The starting design is a nanobody (VHH) of 113 residues, and the calculation cannot place it reliably on its target, a nucleotidyltransferase substrate binding protein of the HI0074 family from unclassified Candidatus Dependentiae. Every structure and binding effect described here is computed, and none has been measured.

Target sequence: MERLNQKLASAQKALMRFEEALVKMEAQGEISDYELIRDSVIQRFEFTYEMTWRLLRLFLEKVKLVSLDQLTSPRQIFRVAAQVNILSSADLKIVSDIIEDRNKTTHTYDEEVAEEIAHKLRLYADFMKSIIEQTFLSYYYILRYDSVCAKSAHPEYFFEEKMYRGRIAVNNFW

Starting nanobody: DVQLVESGGGLVQPGGSLRLSCAASESLLDLNAMAWYRQGPGEQRELVAVILSNGTTVYADSVKGRFTISRDNAKNMVYLLMSNLRPEDTAVYYCNRLLDEPWGQGTQVTVSS

Folding the sequences together gives this model.
């Protein structure tokens, strides 16, 4: 079983690489290498998107205890994430746009398609960043503090919860 | 390829204050959440404070109310202001992007009378 903190780190690294490429694309918009850089950024978007929903799936399964039967597609995963308040219902519009453009990346040999997607990538990166960071906050507090409700009858769980509560505090995230 | 260098540690008496600094070799603008960690003698490295990309801050219970994390994007700096220091705050303090590796050398903080 892959640990959630490993998935968090992988999604963050994918996002960092996506953002690095995005910055270069934004700075070089009229140079001869633009189309090559743009196509590379679109590939990093694809990978970051995949790592983001895989992170969400693992979090929903292991922390929110959602059955894998309800987590069978990225669209379902994001919808359940909204139900458990990782993202808002208003965010589901952005999710729909991301899913549509991710599916269109098989057509980025068409310059108009590639350019339409590229114009939205900053918005998509910012949104996925918020998802990854919200998942980190939820993981650090829920897994370490609230996952011990069944541990009230077990002294070792009380000790472990006390340790986790001493490691980090969340202001108003819950 | 971004280098992060911690500084500002030292010897201080209980109840004292220090400000740790984390300097980046390149821009850290709003790209990543940043964190401070610490490792005491014979202990595992623990998360102390986080500042998210949107400015939200999170603190370990042991330091809440005494420590403040902040960032100055114009100077590519992240800070940890430590107040009312206690002997148990003695550790090597590390700055990094949240959940990233590798680690720098850190900066030693020693709280002792």
């Amino acid at each position: 079983m892959e640990r959630l903190n490993q998935k968090l780190a992988s999604a963050q690294k994918a996002l960092m690489r996506f953002e690095e490429a995005l910055v270069k694309m934004e700075a070089q918009g009229e140079i001869s290498d633009y189309e090559l850089i743009r196509d590379s950024v679109i590939q990093r978007f694809e990978f970051t998107y995949e790592m983001t929903w895989r992170l969400l799936r693992l979090f929903l399964e292991k922390v929110k205890l959602v059955s894998l039967d309800q987590l069978t597609s990225p669209r379902q995963i994001f919808r359940v994430a909204a139900q458990v308040n990782i993202l808002s219902s208003a965010d589901l519009k952005i999710v729909s746009d991301i899913i549509e453009d991710r599916n269109k990346t098989t057509h980025t040999y068409d310059e108009e398609v590639a350019e339409e997607i590229a114009h939205k990538l900053r918005l998509y990166a910012d949104f996925m960043k918020s998802i990854i960071e919200q998942t980190f906050l939820s993981y650090y507090y829920i897994l370490r503090y609230d996952s011990v409700c069944a541990k009230s009858a077990h002294p070792e769980y009380f000790f472990e919860e006390k340790m986790y509560r001493g490691r980090i505090a969340v202001n108003n995230f819950w | 390829d971004v280098q992060l260098v911690e500084s500002g540690g030292g010897l201080v008496q209980p109840g004292g204050s220090l400000r740790l600094s984390c300097a980046a070799s390149e821009s850290l603008l709003d790209l990543n959440a940043m964190a401070w960690y610490r490792q005491g003698p014979g202990e595992q490295r623990e998360l102390v404070a986080v500042i998210l990309s949107n400015g939200t801050t999170v603190y370990a219970d042991s330091v809440k109310g005494r420590f403040t994390i902040s960032r100055d994007n114009a100077k590519n700096m992240v800070y940890l202001l430590m107040s009312n220091l206690r002997p148990e705050d003695t550790a090597v303090y590390y700055c990094n992007r949240l959940l990233d590796e590798p680690w720098g050398q850190g900066t030693q903080v020693t709280v002792s009378s």

Numbering is sequential along each chain, rather than following an antibody scheme. Substitutions are always in the binder.

## Design 1: N32Q/D100L

With N32Q/D100L, the modelled interaction gets much stronger, and this becomes the running best. The nanobody now has a defined pose. In CDR3, L100 rests against target Q12 and K13, while Q32 in CDR1 only grazes target M16, E19 and E133. Leucine may suit the hydrocarbon stems of those polar side chains better than aspartate, though neither substitution is tested alone.

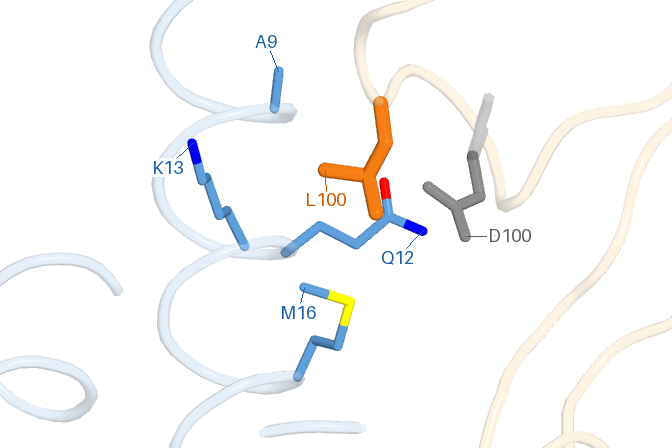
D100L beside target A9, Q12, K13 and M16, with the old side chain gray, the new one orange and target residues blue. In every panel, a dashed line is a polar contact in that particular model; the text goes by what most predictions agree on, which may be fewer bonds.

## Design 2: Y59N/L98R

Y59N/L98R scores far below the running best, and no reliable pose remains. Y59 in CDR2 only brushed target Y141, but L98 in CDR3 lay against target Q12 and F136. Putting a charge into that partly hydrophobic contact is the likelier problem.

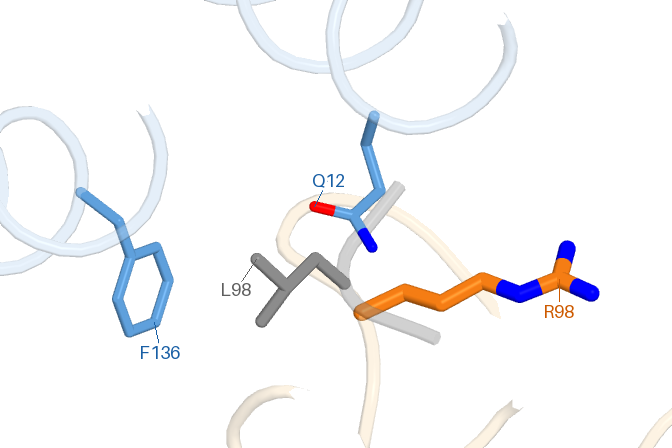
L98R with target Q12 and F136.

## Design 3: L28F/Q32R/L52V/Y59V

The calculation strongly disfavors L28F/Q32R/L52V/Y59V. The pose shifts, and CDR1 position 28 loses its contact with target E20. Yet R32 forms a salt bridge to target E19, V52 in CDR2 keeps leucine's contacts with target E133 and L137, and V59 still skims target Y141. These contacts identify no single culprit.

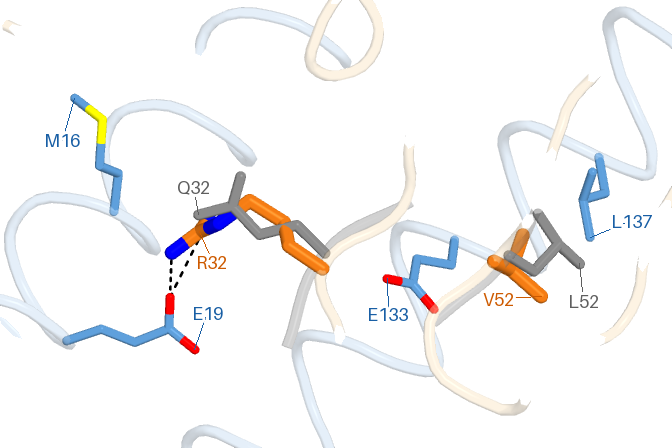
L52V and Q32R near target M16, E19, E133 and L137, with the old binder overlaid on the new pose.

## Design 4: L52K/L99E

L52K/L99E underperforms badly in silico, leaving the nanobody without a dependable placement. L52 lay against target E133 and L137. L99 in CDR3 met target N5, L8 and F136, and its backbone hydrogen-bonded to Q12. Both leucines covered hydrophobic surface, where charged replacements probably pay a price for shedding water.

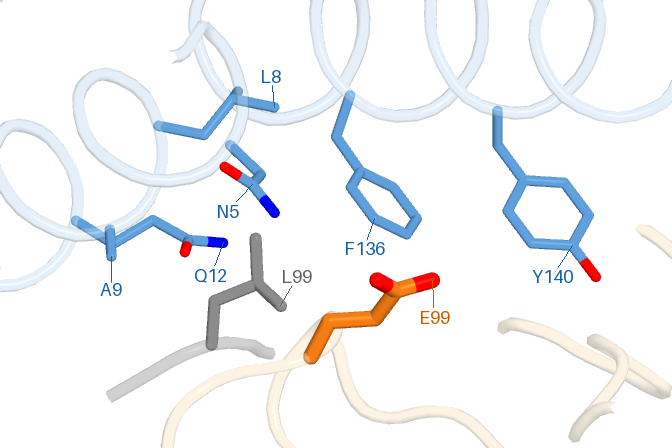
L99E among target N5, L8, A9, Q12, F136 and Y140.

## Design 5: A33M/R97I

A33M/R97I is favored by the calculation and becomes the running best. In CDR1, alanine reached only target E133, whereas M33 also reaches F136. In CDR3, I97 trades arginine's backbone hydrogen bond to target Q12 for packing against it.

As the pose shifts, binder V50 and L52 meet target F136, and T56 meets L137. Binder L47 leaves target F136 and Y140, and V58 leaves Y141. Better coverage of the hydrophobic patch by CDR1 and CDR2 may explain the gain.

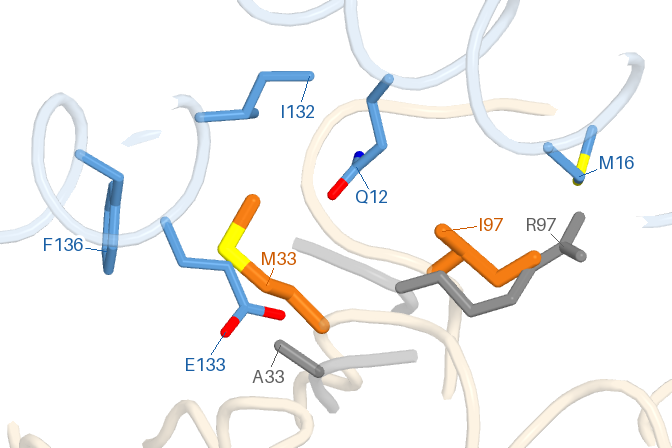
A33M and R97I with target Q12, M16, I132, E133 and F136.

## Design 6: L28I/M33A

L28I/M33A scores about level with the running best, which stays in place. A33 loses target F136 and only skims Q12 and E133, and the shifted pose separates binder L52 from F136 and T56 from L137. Possibly in compensation, I28 touches target E19 as well as E20, and binder L100 meets Q12. Methionine at 33 therefore seems dispensable in this combination.

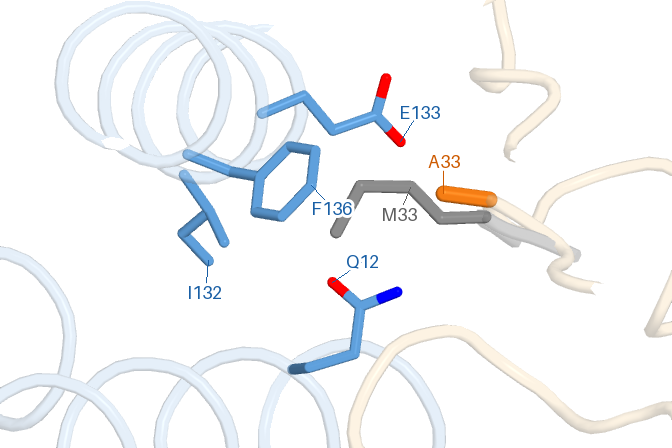
M33A near target Q12, I132, E133 and F136.

## Design 7: Q32I/V58F

Under Q32I/V58F, the modelled interaction gets much weaker. Q32 touched target M16 and hydrogen-bonded to E19. Isoleucine cannot make that bond and lies instead against target Q12, L15 and K129. In CDR2, F58 adds target L137 to valine's contact with Y140, but the pose moves and binder Y59 loses its backbone hydrogen bond to Y140. The added packing apparently cannot repay the lost polar contacts.

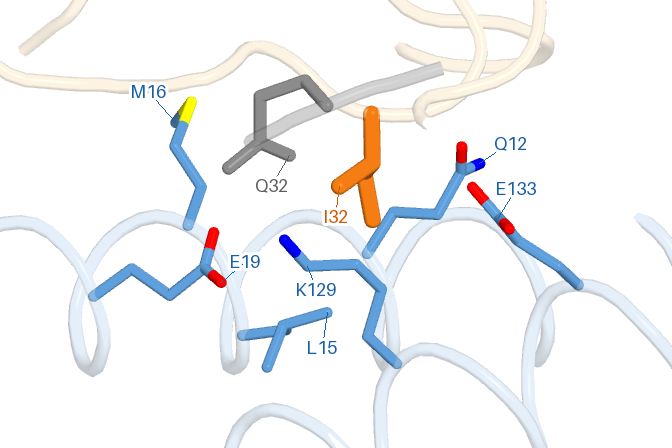
Q32I among target Q12, L15, M16, E19, K129 and E133.

## Design 8: L52N/S53N

L52N/S53N is heavily disfavored by the calculation, which no longer settles on a pose. L52 covered target E133, F136 and L137, while its CDR2 neighbor S53 hydrogen-bonded to E133 through both backbone and side chain. Asparagine is probably too polar for the first role and may be too long for the second.

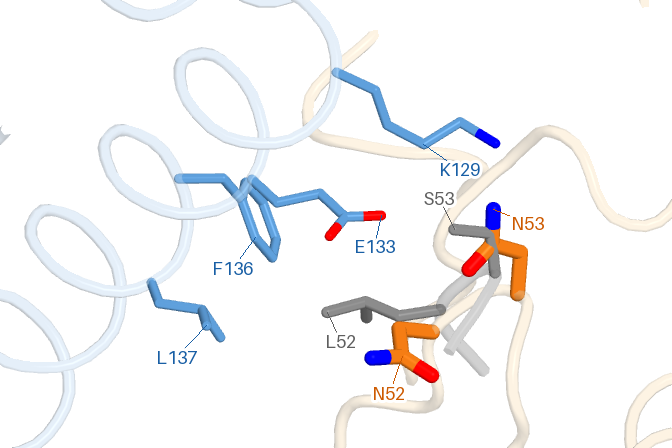
L52N and S53N with target K129, E133, F136 and L137.

## Design 9: L52F/N54L

In silico, L52F/N54L underperforms by a wide margin. F52 keeps the same partners as leucine, and L54 in CDR2 gives up only a faint contact with target E133. Nearby, however, binder M33 loses target F136 and T56 loses L137. The larger ring may crowd its neighbors off the patch.

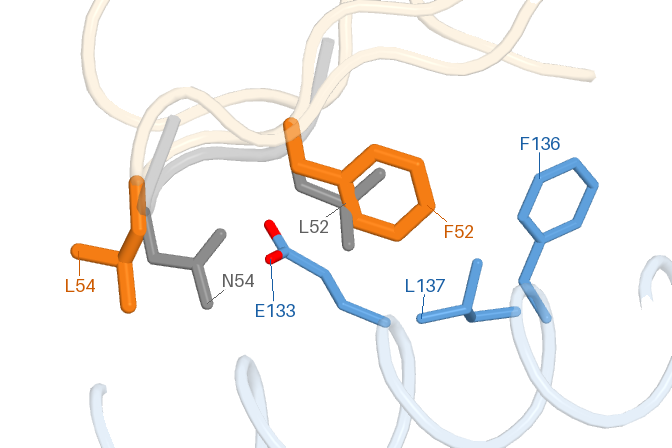
L52F and N54L beside target E133, F136 and L137.

## Design 10: Q32R/Y59W

Q32R/Y59W scores above the running best and replaces it. R32 stays against target M16 and turns the hydrogen bond with E19 into a salt bridge, a natural use of a long stem with a positive tip. W59 preserves the backbone hydrogen bond to target Y140. Binder I97 also gains target M16, and L99 gains N5. The salt bridge plausibly helps, although it appeared in design 3 without rescuing that combination.

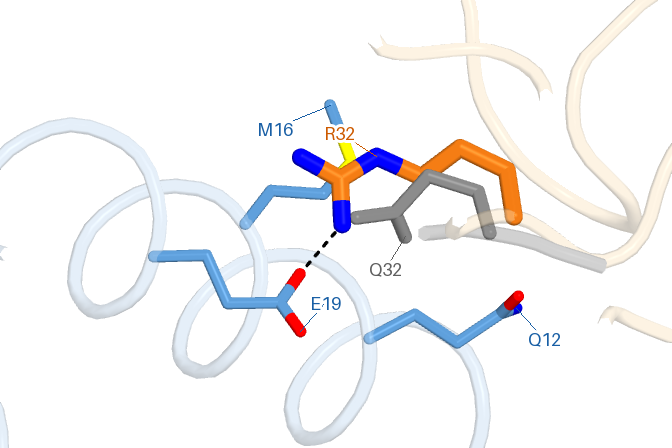
Q32R with target Q12, M16 and E19.

## Design 11: N54K/I97R

N54K/I97R makes the modelled interaction far weaker. K54 grazes target E133 just as asparagine did. I97 sat against target M16, whereas R97 only brushes Q12 and M16, and binder L100 loses M16 too. Although binder L28 gains target E20, the poorer hydrophobic cover over M16 probably matters more.

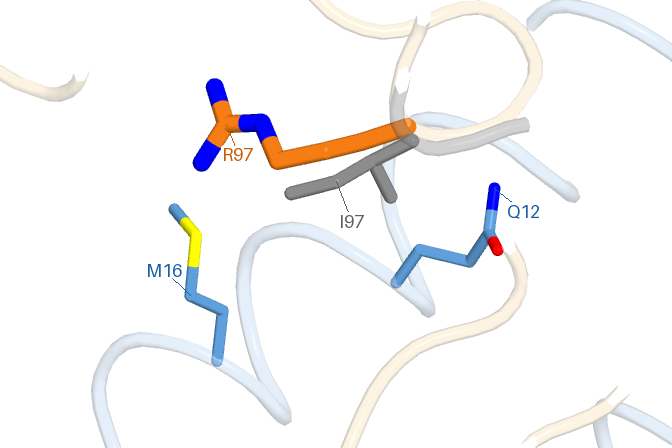
I97R near target Q12 and M16.

## Design 12: V58I/L98F

The calculation disfavors V58I/L98F. I58 still meets target F136 and Y140, and F98 retains both the F136 contact and the backbone hydrogen bond to target Q12. The pose shifts, however, and binder I97 leaves target M16. Extra bulk may disturb the fit even when each substituted residue keeps its partners.

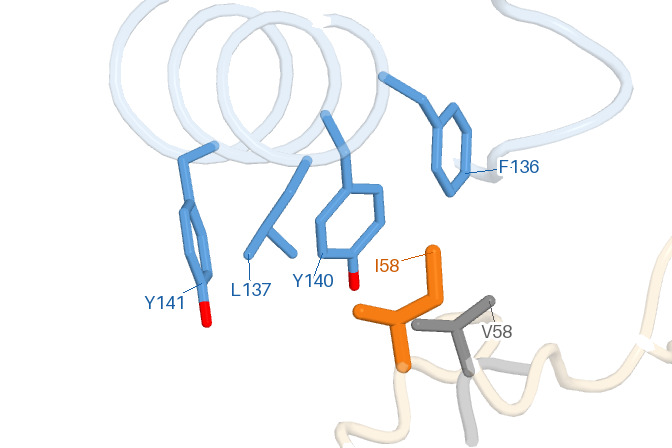
V58I beside target F136, L137, Y140 and Y141.

## Design 13: L31N/M33V

L31N/M33V scores well below the running best, by a large margin. In CDR1, L31 lightly touched target E19, K129 and E133, and N31 grazes only K129. V33 keeps target E133 but loses Q12 and F136. In the shifted pose, binder L52 and V58 also leave F136, and framework L47 moves onto it. Since alanine at 33 was tolerated in design 6, shortening alone is an incomplete explanation.

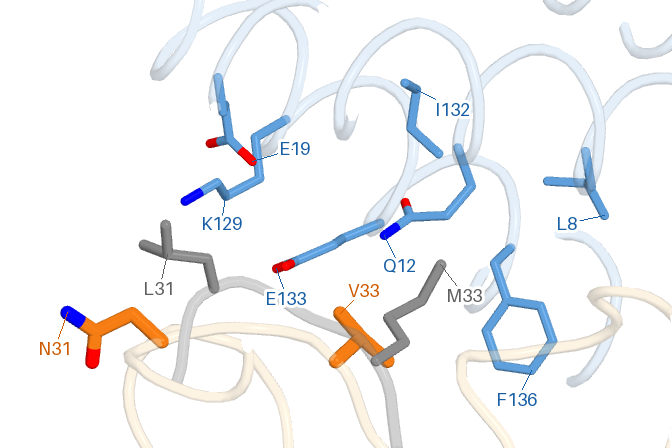
M33V and L31N among target L8, Q12, E19, K129, I132, E133 and F136.

## Design 14: L31M/V58S

L31M/V58S is strongly disfavored in the calculation. M31 makes firmer contacts than leucine, lying against target E19 and forming a backbone hydrogen bond to K129. But S58 abandons target F136 and Y140 and merely skims Y141. The pose shifts, drawing binder V50 and L52 off F136 as well. Serine is probably too small and polar for this aromatic surface.

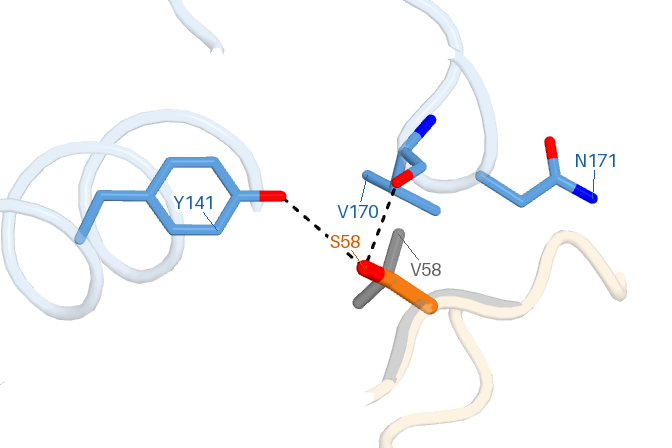
V58S near target Y141, V170 and N171, with the old binder overlaid on the new pose.

## Design 15: L31G/N54K/L99F/E101T

L31G/N54K/L99F/E101T outperforms the running best in silico and takes its place. F99 keeps target N5 and L8 and adds F136, a suitable partner for an aromatic ring. G31 replaces leucine's light contacts with a backbone hydrogen bond to target K129. K54 loses a faint touch on target E133, and CDR3 position 101 has no lasting contact before or after.

One like-charge pairing disappears, between binder E26 and target E20, while another appears, between binder R32 and target K129. F99 and G31 offer the clearest explanations, but no substitution is isolated.

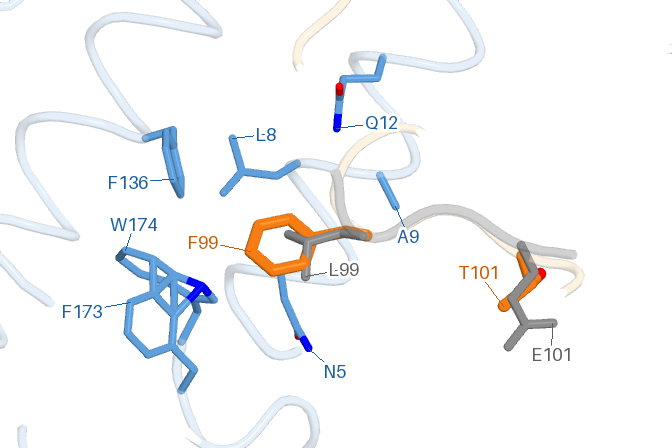
L99F and E101T with target N5, L8, A9, Q12, F136, F173 and W174.

## Design 16: S53R/L100Y

With S53R/L100Y, the modelled interaction weakens sharply and the pose becomes uncertain. S53 hydrogen-bonded to target E133, and L100 fitted against target A9 and K13. Arginine complements glutamate in charge, but it may be too long to replace serine's close bonds. Tyrosine may likewise be too bulky for leucine's place.

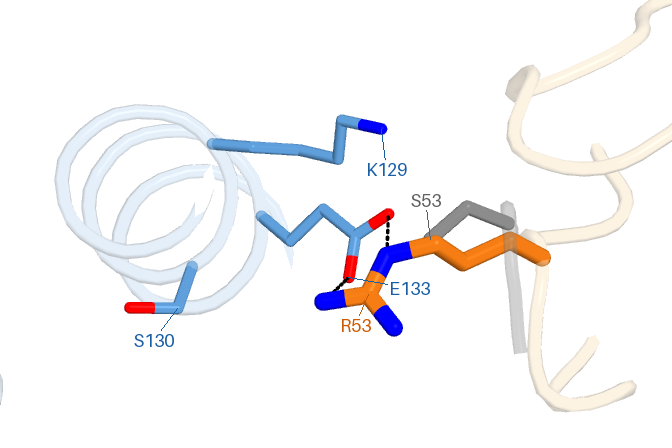
S53R beside target K129, S130 and E133.

## Design 17: I97V/L98F

I97V/L98F scores far below the running best. The shorter V97 no longer reaches target M16. F98 keeps target F136 and adds F173, but loses the backbone hydrogen bond to Q12, and the shifted pose takes binder M33 off Q12 too. As in design 12, L98F accompanies a loss of contact between position 97 and M16, suggesting that the ring displaces the loop.

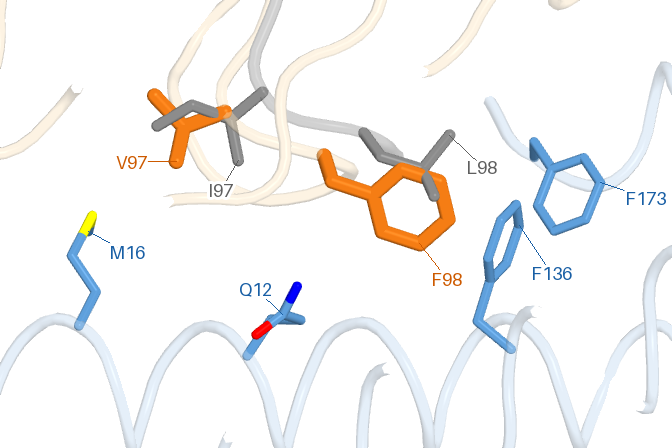
L98F and I97V with target Q12, M16, F136 and F173.

## What the predictions favor

The best overall is design 15, which carries L31G/N32R/A33M/N54K/Y59W/R97I/L99F/D100L/E101T. It scores far above the starting nanobody and has a confidently predicted interface.

Final nanobody: DVQLVESGGGLVQPGGSLRLSCAASESLLDGRMMAWYRQGPGEQRELVAVILSKGTTVWADSVKGRFTISRDNAKNMVYLLMSNLRPEDTAVYYCNILFLTPWGQGTQVTVSS

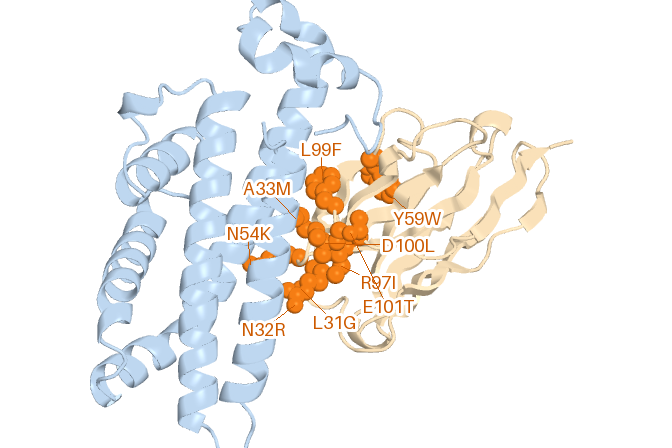
The final complex, with the target pale blue, the binder pale orange and side chains that differ from the start as orange spheres.

The predictions favor hydrophobic cover over target F136 and its helical neighbors L137 and Y140, supplied by binder M33, V50, L52, T56, V58, L98 and F99. Fit appears to matter as much as hydrophobicity: leucine at 52 and 98 and valine at 58 are preferred in every comparison, while 99 accommodates phenylalanine. Along the target's N-terminal helix, the favored arrangement has F99 against N5 and L8, L100 against A9 and K13, and I97 against M16.

Around this core, the calculation favors a long, positive side chain at 32 for target E19 and a small hydrogen bond donor at 53 for E133. Backbone hydrogen bonds link binder G31 to target K129, L98 to Q12, and W59 to Y140 and R144. The framework adds contacts that no substitution tests: Y37 with target V170, L47 with I168, and a salt bridge from D61 to R144, though binder K64 also lies near that positive residue.

The changes to avoid, according to these predictions, are charged or polar side chains at 52, 58 and 97 to 99, and extra bulk at 52, 53, 58, 98 and 100. Because substitutions always come in groups, each of these preferences is an inference from combined changes.